# A helical minibinder against a bacterial UPF0125 protein

A phenylalanine projects from a helix of the bacterial UPF0125 protein NCTC1659_02169, offering an aromatic surface among glutamine side chains. Nearby loops add an isoleucine, threonines and basic residues. A 71-residue minibinder faces this site with its first and third helices. All structures and binding outcomes here are computed predictions, not measurements.

Target sequence: MINIEIAYALPDKYYLKKLQVEEGTIIQAAIFQSGILQEFTEIDLRENKVGIFSRPAKLTDTVNKGDRIEIYRPLFADPKEIRRKRAEQQQKELEEQKKAEKSAKKLAKQTALSSQQSISSQE

Starting binder: SDDDDEEALFAAQDAMLAAIKKGKSADEAKEVFKDELEKSGAKKLAKGKDQLADIFVEYFRKYVERERRRQ

Backbone model:
Amino acid sequence: MINIEIAYALPDKYYLKKLQVEEGTIIQAAIFQSGILQEFTEIDLRENKVGIFSRPAKLTDTVNKGDRIEIYRPLFADPKEIRRKRAEQQQKELEEQKKAEKSAKKLAKQTALSSQQSISSQE
Amino acid sequence: SDDDDEEALFAAQDAMLAAIKKGKSADEAKEVFKDELEKSGAKKLAKGKDQLADIFVEYFRKYVERERRRQ
Repeated sequence: MINIEIAYALPDKYYLKKLQVEEGTIIQAAIFQSGILQEFTEIDLRENKVGIFSRPAKLTDTVNKGDRIEIYRPLFADPKEIRRKRAEQQQKELEEQKKAEKSAKKLAKQTALSSQQSISSQE
Repeated sequence: SDDDDEEALFAAQDAMLAAIKKGKSADEAKEVFKDELEKSGAKKLAKGKDQLADIFVEYFRKYVERERRRQ
């Protein structure tokens, strides 16, 4: 096991986490194991670049003891665009719920005509 | 190359996520990840593929559970 750090700097706060990983662990695995992606859901490693001691690194690079992995904000992060994508995703989910509700209503009408025993097929 | 290895890693993660969304078990999803990584030819990652599968499956299973709960 080796000791490493993961840093994520925001405009108004700084997050630093210490953890132990196995020797030979790659940067991406260390980031996933740290739990930082669950704390900062906006981090997307396809978009956010990473580094070691202020030098660019690849997600497949192996960490060494005492390394500080740095997660950078995306170069073109636009808060309006992020909000729009979240709103768009929520709207798609609402539309799917409405389709499921419409289908359930059609099925309930059909079930009332033929048999009340069909209720279990909806669940 | 290092760029090809990153692409291979993301592709294996996508396959793992798809398997989890289809209702495959954690063990099945880990095997999907490892098979995709082997097919890609990312030999540099082969030694650690079991560790990678363990770490990623835990994250992606939680991700899918959160998305399912929102619906």

Each variant is built on the running best and compared with it.

## The third helix and the charged contacts

The binder's Glu58Val edit replaces a third-helix glutamate that has no steady contact with the target. With it applied, predicted binding is enhanced, and this becomes the running best. Valine makes no steady contact either, so the interface does not explain the gain.

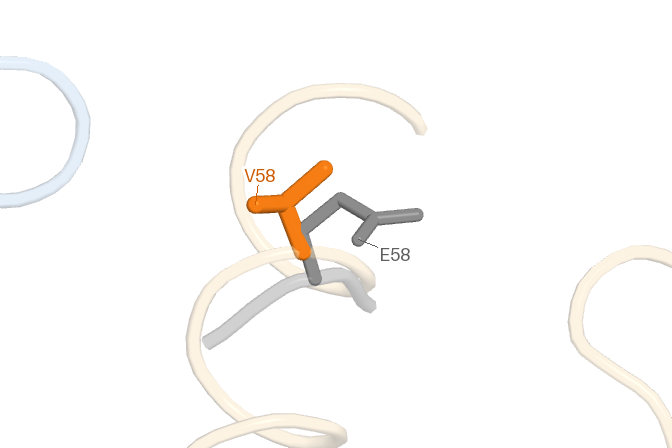
Glu58Val, with no target residue near enough to draw; close-ups show old side chains in gray, new ones in orange and target residues in blue. In every panel, a dashed line is a polar contact in that particular model; the description keeps to bonds found in a majority of the models.

In Asp5Arg + Asp14Ser + Lys62Arg, the outgoing Asp14 forms a salt bridge with target Arg46, while Asp5 and Lys62 graze target Thr60 and Gln38, respectively. The variant seems, in the model, to bind about as strongly as the running best, which stays. Arg5 rests on Thr60, Arg62 still grazes Gln38, and Ser14 hydrogen-bonds to Arg46. A neutral partner may be enough for that arginine.

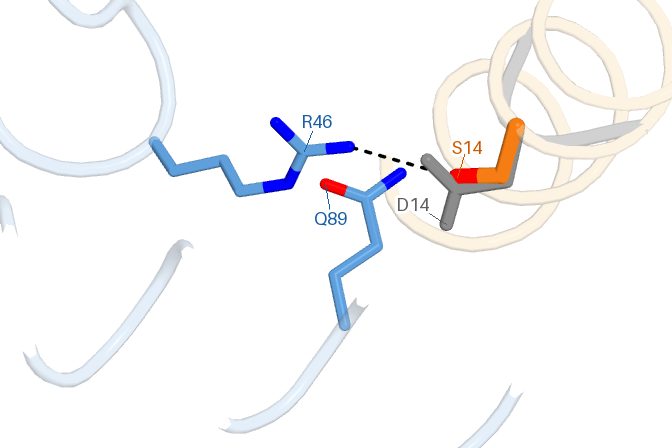
Asp14Ser beside target Arg46 and Gln89, with the old binder overlaid on the new pose.

Leu45Pro + Leu52Tyr + Ile55Val alters three aliphatic residues: Leu45 lies on target Thr60, Leu52 on target Ile26, and Ile55 on target Phe32 and Gln33. The variant performs worse than the running best in the prediction. Val55 keeps those partners, and Tyr52 touches target Ile26 and Ala29 while hydrogen-bonding to the Ile26 backbone. Pro45 hardly reaches Thr60, although binder Lys44 now does. Proline lacks the amide hydrogen a helix needs, which makes it a plausible cause.

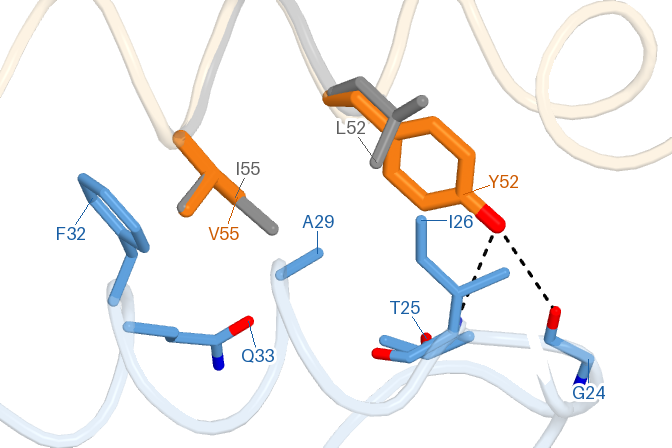
Ile55Val and Leu52Tyr near target Ile26, Ala29, Phe32 and Gln33, with the old binder overlaid.

Lys24Leu changes a binder loop residue with no lasting target contact. Once it is made, the binder is expected to grip about as tightly as the running best, and the edit is not kept. Leucine also stays off the target.

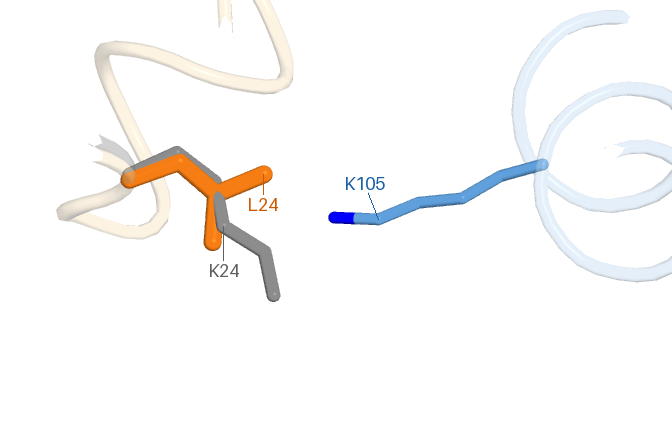
Lys24Leu and target Lys105, with the old binder overlaid.

## The target helix and the Leu59 loop

Gln13Asn + Leu52Met + Phe56Asn replaces Gln13, which hydrogen-bonds to target Gln28; Leu52, on target Ile26; and Phe56, which covers target Gln28, Ala29 and Phe32. Predicted binding is maintained, and the running best stands. The shorter Asn13 only brushes Gln28 and Phe32, but Asn56 takes up a hydrogen bond to Gln28 and still touches Phe32. Met52 keeps Ile26, and binder Leu9 gains target Ile26 and Thr60. These contacts may offset the missing ring.

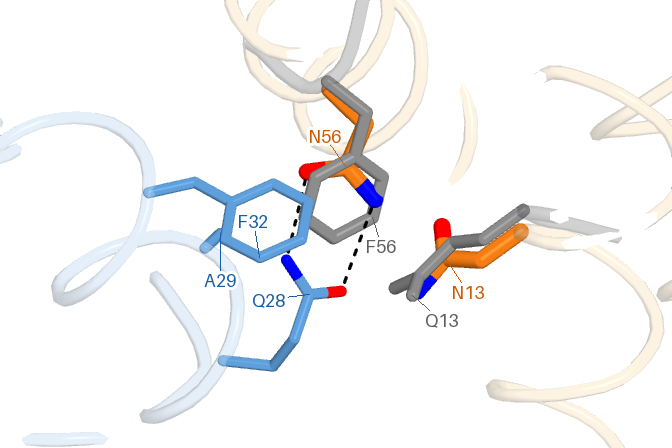
Phe56Asn and Gln13Asn beside target Gln28, Ala29 and Phe32.

In Glu6Val + Gln51Ser + Lys62Thr, the original Glu6 lies along target Lys58 and Leu59 and hydrogen-bonds to the Leu59 backbone. Gln51 bonds to target Thr25, and Lys62 skims target Gln38. The modelled variant binds less strongly than the running best. Val6 rests on target Thr60, Ser51 just reaches target Glu22, and Thr62 still skims Gln38. Losing both hydrogen bonds is the likely cost, since valine's side chain cannot make one and serine is probably too short.

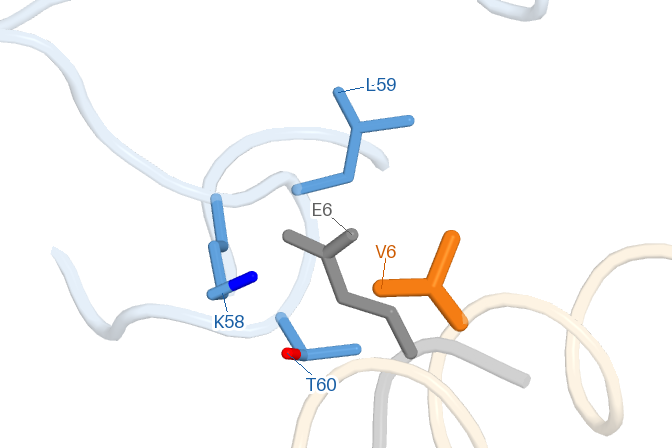
Glu6Val next to target Lys58, Leu59 and Thr60.

## The rim of the interface

Arg70Ala trims a residue near the binder's C-terminus that has no steady target partner. The variant is predicted to perform on par with the running best and is set aside. Alanine has no partner either.

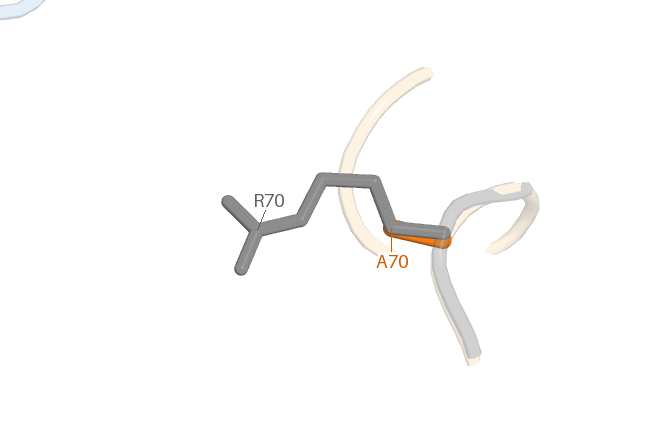
Arg70Ala, with no target residue within drawing range.

Asp3Tyr + Lys22Ala + Gly48Ile removes the salt bridge between Asp3 and target Lys58, and changes two residues with no steady contact. The binder is expected to grip more tightly, so all three edits are carried forward. Tyr3 and Ala22 stay off the target, and Ile48 lightly touches target Gly24 and Ile26. Binder Arg66 gains target Gln38, while Glu6 leaves target Lys58 and Phe56 leaves target Gln28. Replacing glycine could steady the third helix, but no edit can be singled out.

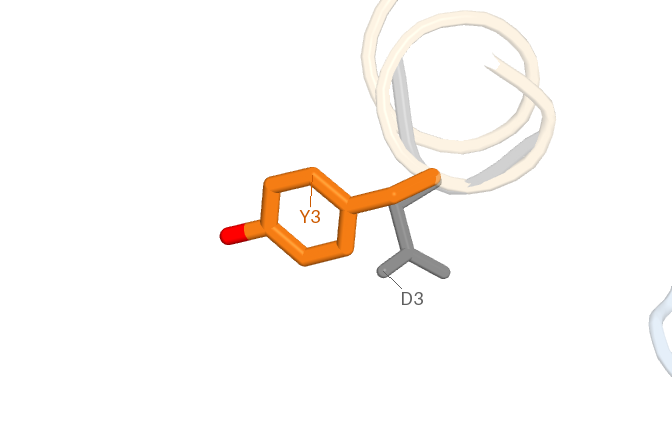
Asp3Tyr, with the old binder overlaid and no target residue close enough to show.

## The faces opposite Phe32 and Arg46

Leu45Phe + Ile55Gly + Phe56His changes Leu45, on target Thr60, along with Ile55 and Phe56, which both cover target Ala29 and Phe32; Ile55 also reaches target Gln33. Predicted binding is greatly reduced. Phe45 touches target Ile26 and Thr60, and His56 keeps Phe32 while bonding to target Gln28, but Gly55 scarcely meets Phe32. Binder Gln51 loses its bond to target Thr25, though the Phe10 backbone gains one to target Arg46. Glycine is my main suspect, because it removes a packing side chain and favors helix poorly.

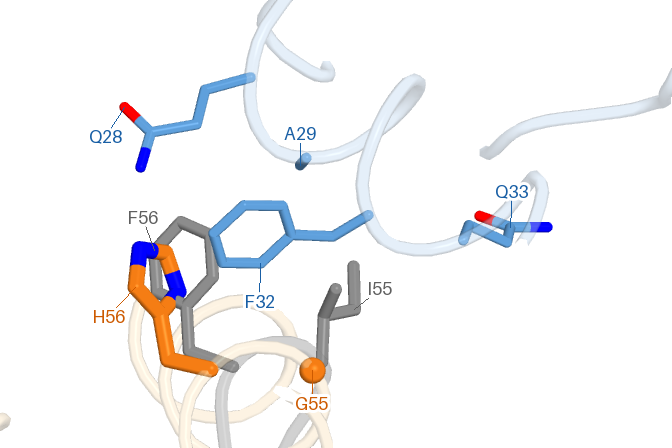
Phe56His and Ile55Gly facing target Gln28, Ala29, Phe32 and Gln33.

Phe10Tyr + Asp14Pro + Lys44Glu + Tyr59Phe involves both helices. Phe10 sits against target Arg46 and Leu59, Asp14 pairs with Arg46, Lys44 bonds to the backbone of target Thr60, and Tyr59 lies on target Phe32, Leu37 and Gln38. The variant appears in the prediction to bind far less strongly than the running best. The model cannot place it reliably, so there are no new contacts to read. A proline within the first helix or the charge reversal at 44 could be responsible.

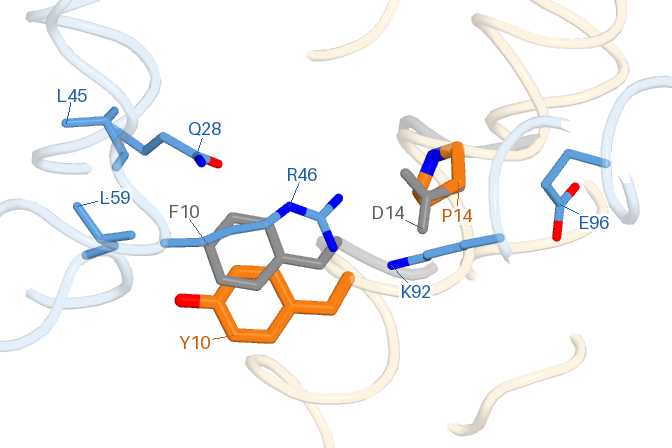
Phe10Tyr and Asp14Pro overlaid on the earlier design's pose, near target Gln28, Leu45, Arg46 and Leu59.

Phe56Ser removes the ring lying on target Ala29 and Phe32. Computed performance is on par with the running best, which is retained. Serine still touches Phe32. Binder Glu6 regains target Lys58, and hydrogen bonds form from the Phe10 backbone to target Arg46 and from Lys44 to target Thr62. The binder's Gln13 and Arg66 lose target Gln28 and Gln38, respectively. This single edit suggests that the phenyl ring is dispensable.

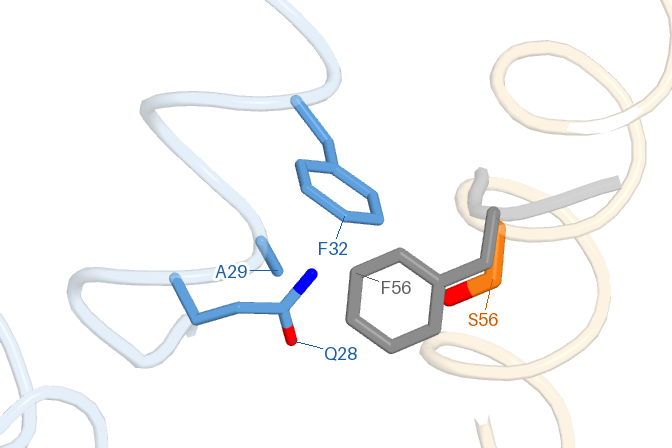
Phe56Ser opposite target Gln28, Ala29 and Phe32.

Leu17Tyr changes a first-helix residue with no stable target contact. The binder is expected to hold on about as tightly as the running best, and the edit is left behind. Tyrosine finds no partner, and binder Arg66 slips off target Gln38 at no evident cost.

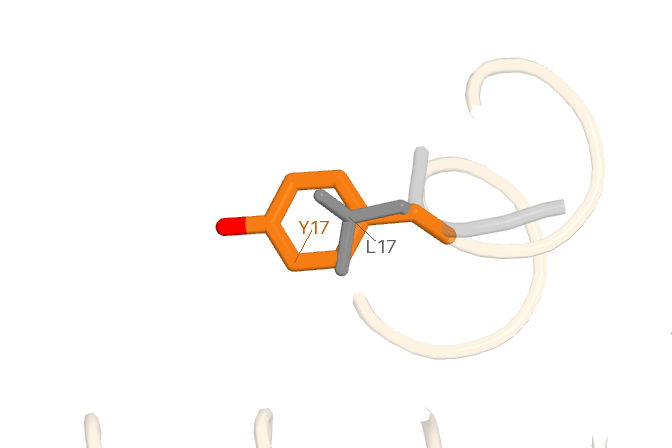
Leu17Tyr, with no target residue near enough to include.

Tyr59Met + Lys62Asn + Arg66Tyr replaces the ring lying on target Phe32, Leu37 and Gln38, plus two basic residues that meet Gln38, Lys62 only faintly. Predicted binding falls sharply, and no dependable binding arrangement emerges. Position 62 and the Arg66 contact have both changed before without such a collapse. That points toward Tyr59, whose broad ring methionine may imitate poorly, although Tyr66 could also be at fault.

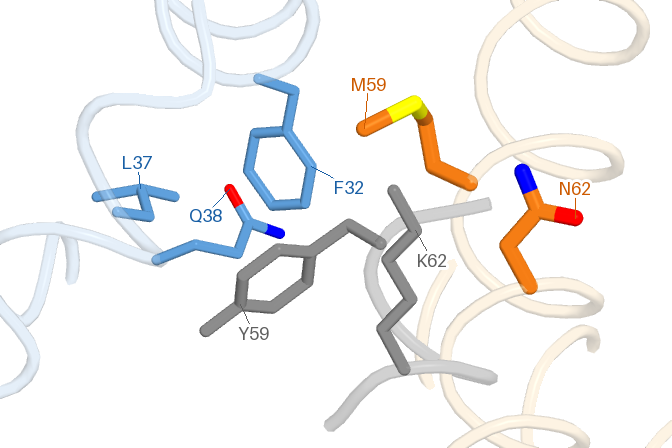
Tyr59Met and Lys62Asn with target Phe32, Leu37 and Gln38.

In Tyr3Phe + Glu6Val + Phe10Tyr + Ala22Leu, the outgoing Glu6 bonds to the backbone of target Leu59, Phe10 lies on target Arg46 and Leu59, and the other two make no steady contact. The modelled variant binds less strongly than the running best. Val6 merely grazes target Thr60. Tyr10 keeps Arg46 and bonds to the backbone of target Leu45, but leaves Leu59, and binder Arg66 loses target Gln38. Both edited contacts with Leu59 are gone, and both variants containing Val6 rank lower, so that loop probably matters.

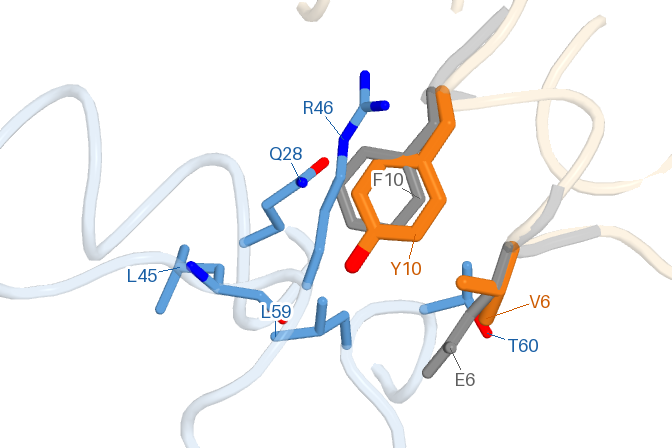
Phe10Tyr and Glu6Val near target Leu45, Arg46, Leu59 and Thr60, with the old binder overlaid.

## Around Gln28 and Ile26

Gln13Met + Asp14Glu + Leu52Phe + Phe60His changes residues that respectively bond to target Gln28, pair with target Arg46, rest on target Ile26 and lie against target Phe32. The variant is predicted to perform far worse than the running best. Met13 touches Gln28 and Phe32 without a hydrogen bond, Glu14 keeps the salt bridge, Phe52 spreads over target Thr25, Ile26 and Ala29, and His60 hardly meets Phe32. Binder Glu6 and Phe56 regain target Lys58 and Gln28, respectively. Weaker nonpolar cover at 60 or excess bulk at 52 may outweigh the added contacts.

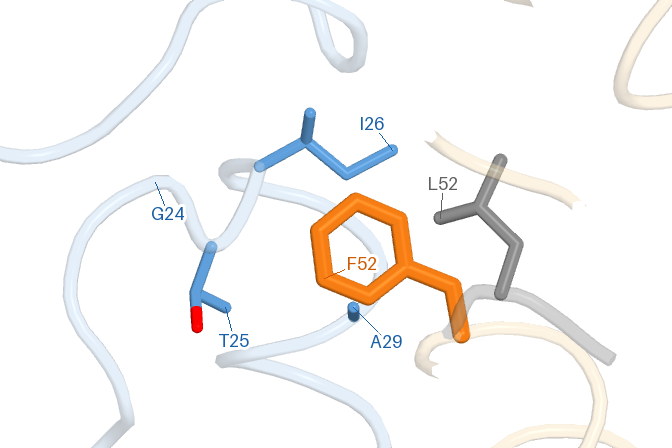
Leu52Phe beside target Gly24, Thr25, Ile26 and Ala29, with the old binder overlaid.

In Asp2Ser + Gln13Asp + Ile48Leu + Phe56Tyr, Asp2 starts against target Lys58, Gln13 bonds to target Gln28, Ile48 brushes target Gly24 and Ile26, and Phe56 covers target Ala29 and Phe32. The binder is expected to grip more tightly, and this becomes the running best. Tyr56 lies across Gln28, Ala29 and Phe32, hydrogen-bonding to Gln28 and the Ala29 backbone. Asp13 also bonds to Gln28, while Ser2 and Leu48 touch the target only lightly. Binder Leu9 gains target Ile26 and Thr60, the Phe10 backbone bonds to target Arg46, and Ile55 leaves Phe32. Tyrosine's combination of ring and hydroxyl is an attractive explanation, but it is not tested alone.

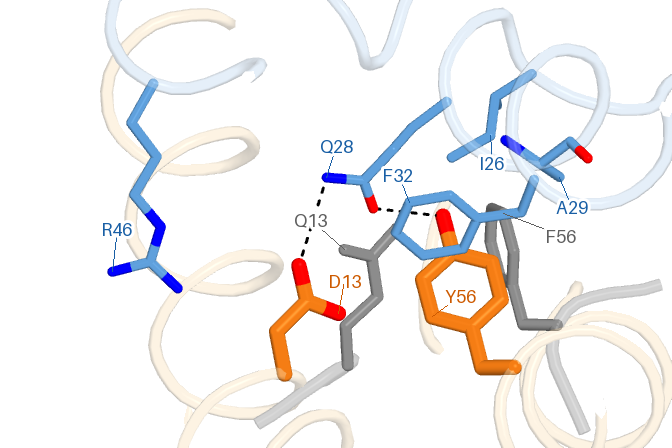
Phe56Tyr and Gln13Asp among target Ile26, Gln28, Ala29, Phe32 and Arg46.

## The helix ends

Ser2Trp replaces a serine in glancing contact with target Lys58 and Thr60. Predicted binding is maintained, and the running best is unchanged. Tryptophan makes no steady contact, so its bulk apparently goes unused.

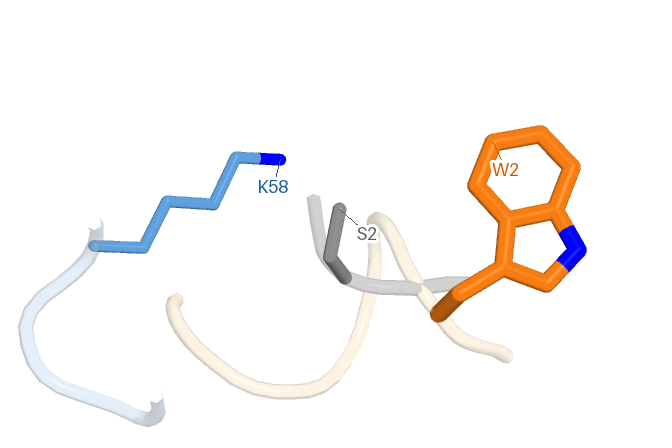
Ser2Trp near target Lys58.

In Ala22Glu + Leu45Phe + Arg66Lys, the outgoing Ala22 skims target Gln97, Leu45 lies on target Thr60, and Arg66 rests on target Gln38 and Thr41. The modelled variant binds less strongly than the running best. The binder shifts: Glu22 has no steady partner, Phe45 only grazes Thr60, and Lys66 bonds to the Gln38 backbone. Binder Lys44 loses its bond to target Thr62, and Tyr56 its bond to the backbone of target Ala29. Every variant replacing Leu45 ranks lower, which suggests that leucine fits best, though other edits always accompany the change.

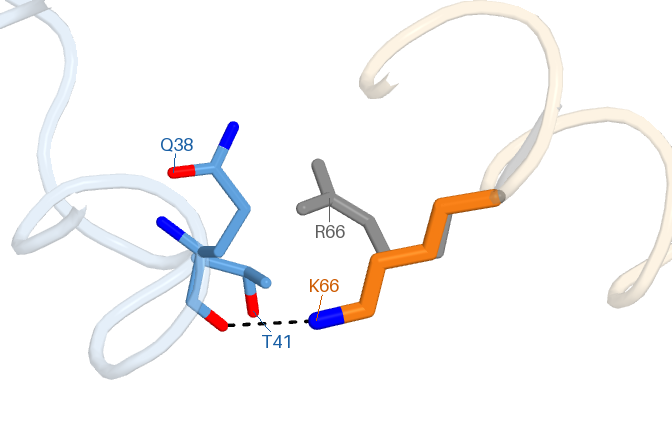
Arg66Lys with target Gln38 and Thr41, with the old binder overlaid.

## The resulting complex

The overall best design carries Asp2Ser + Asp3Tyr + Gln13Asp + Lys22Ala + Gly48Leu + Phe56Tyr + Glu58Val. It is predicted to bind far better than the start, with a confidently modelled interface.

Final binder: SSYDDEEALFAADDAMLAAIKAGKSADEAKEVFKDELEKSGAKKLAKLKDQLADIYVVYFRKYVERERRRQ

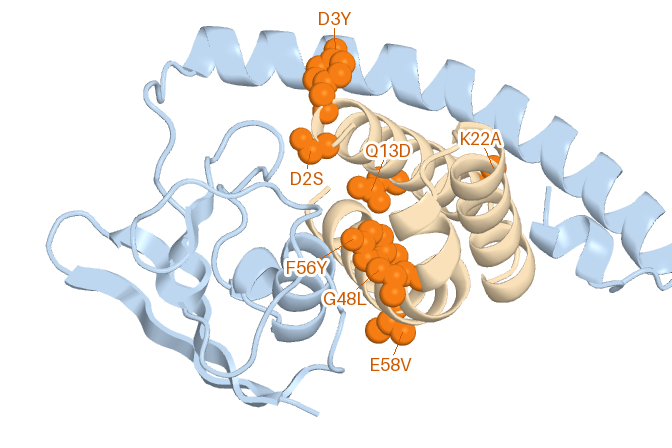
The final complex, with the target pale blue, the binder pale orange and side chains that differ from the start as orange spheres.

## What the target wants

The predictions favor nonpolar cover over the target's Phe32 helix: Tyr59 and Phe60 against the ring, Ile55 on Ala29 and Gln33, and Leu52 on neighboring Ile26. Binder position 56 tolerates small polar residues, but the best design uses tyrosine, joining Asp13 in hydrogen-bonding to target Gln28.

Along the target's loops, they favor Glu6 bonding to the Leu59 backbone, Phe10 against Arg46 and Leu59, leucines at 9 and 45 on Thr60, Lys44 bonding to Thr60 and Thr62, and Gln51 reaching Thr25. Binder position 14 offers target Arg46 an aspartate, though serine appears adequate. Binder positions 2, 17, 24 and 70 each accept a substitution with little predicted effect, while Val58 helps without any steady contact.

The predictions argue against proline or glycine within the contact helices, valine at 6, aromatics at 45 or 52, and replacing Tyr59 or Phe60. These warnings all come from combined edits, so each is an inference about which change does the harm.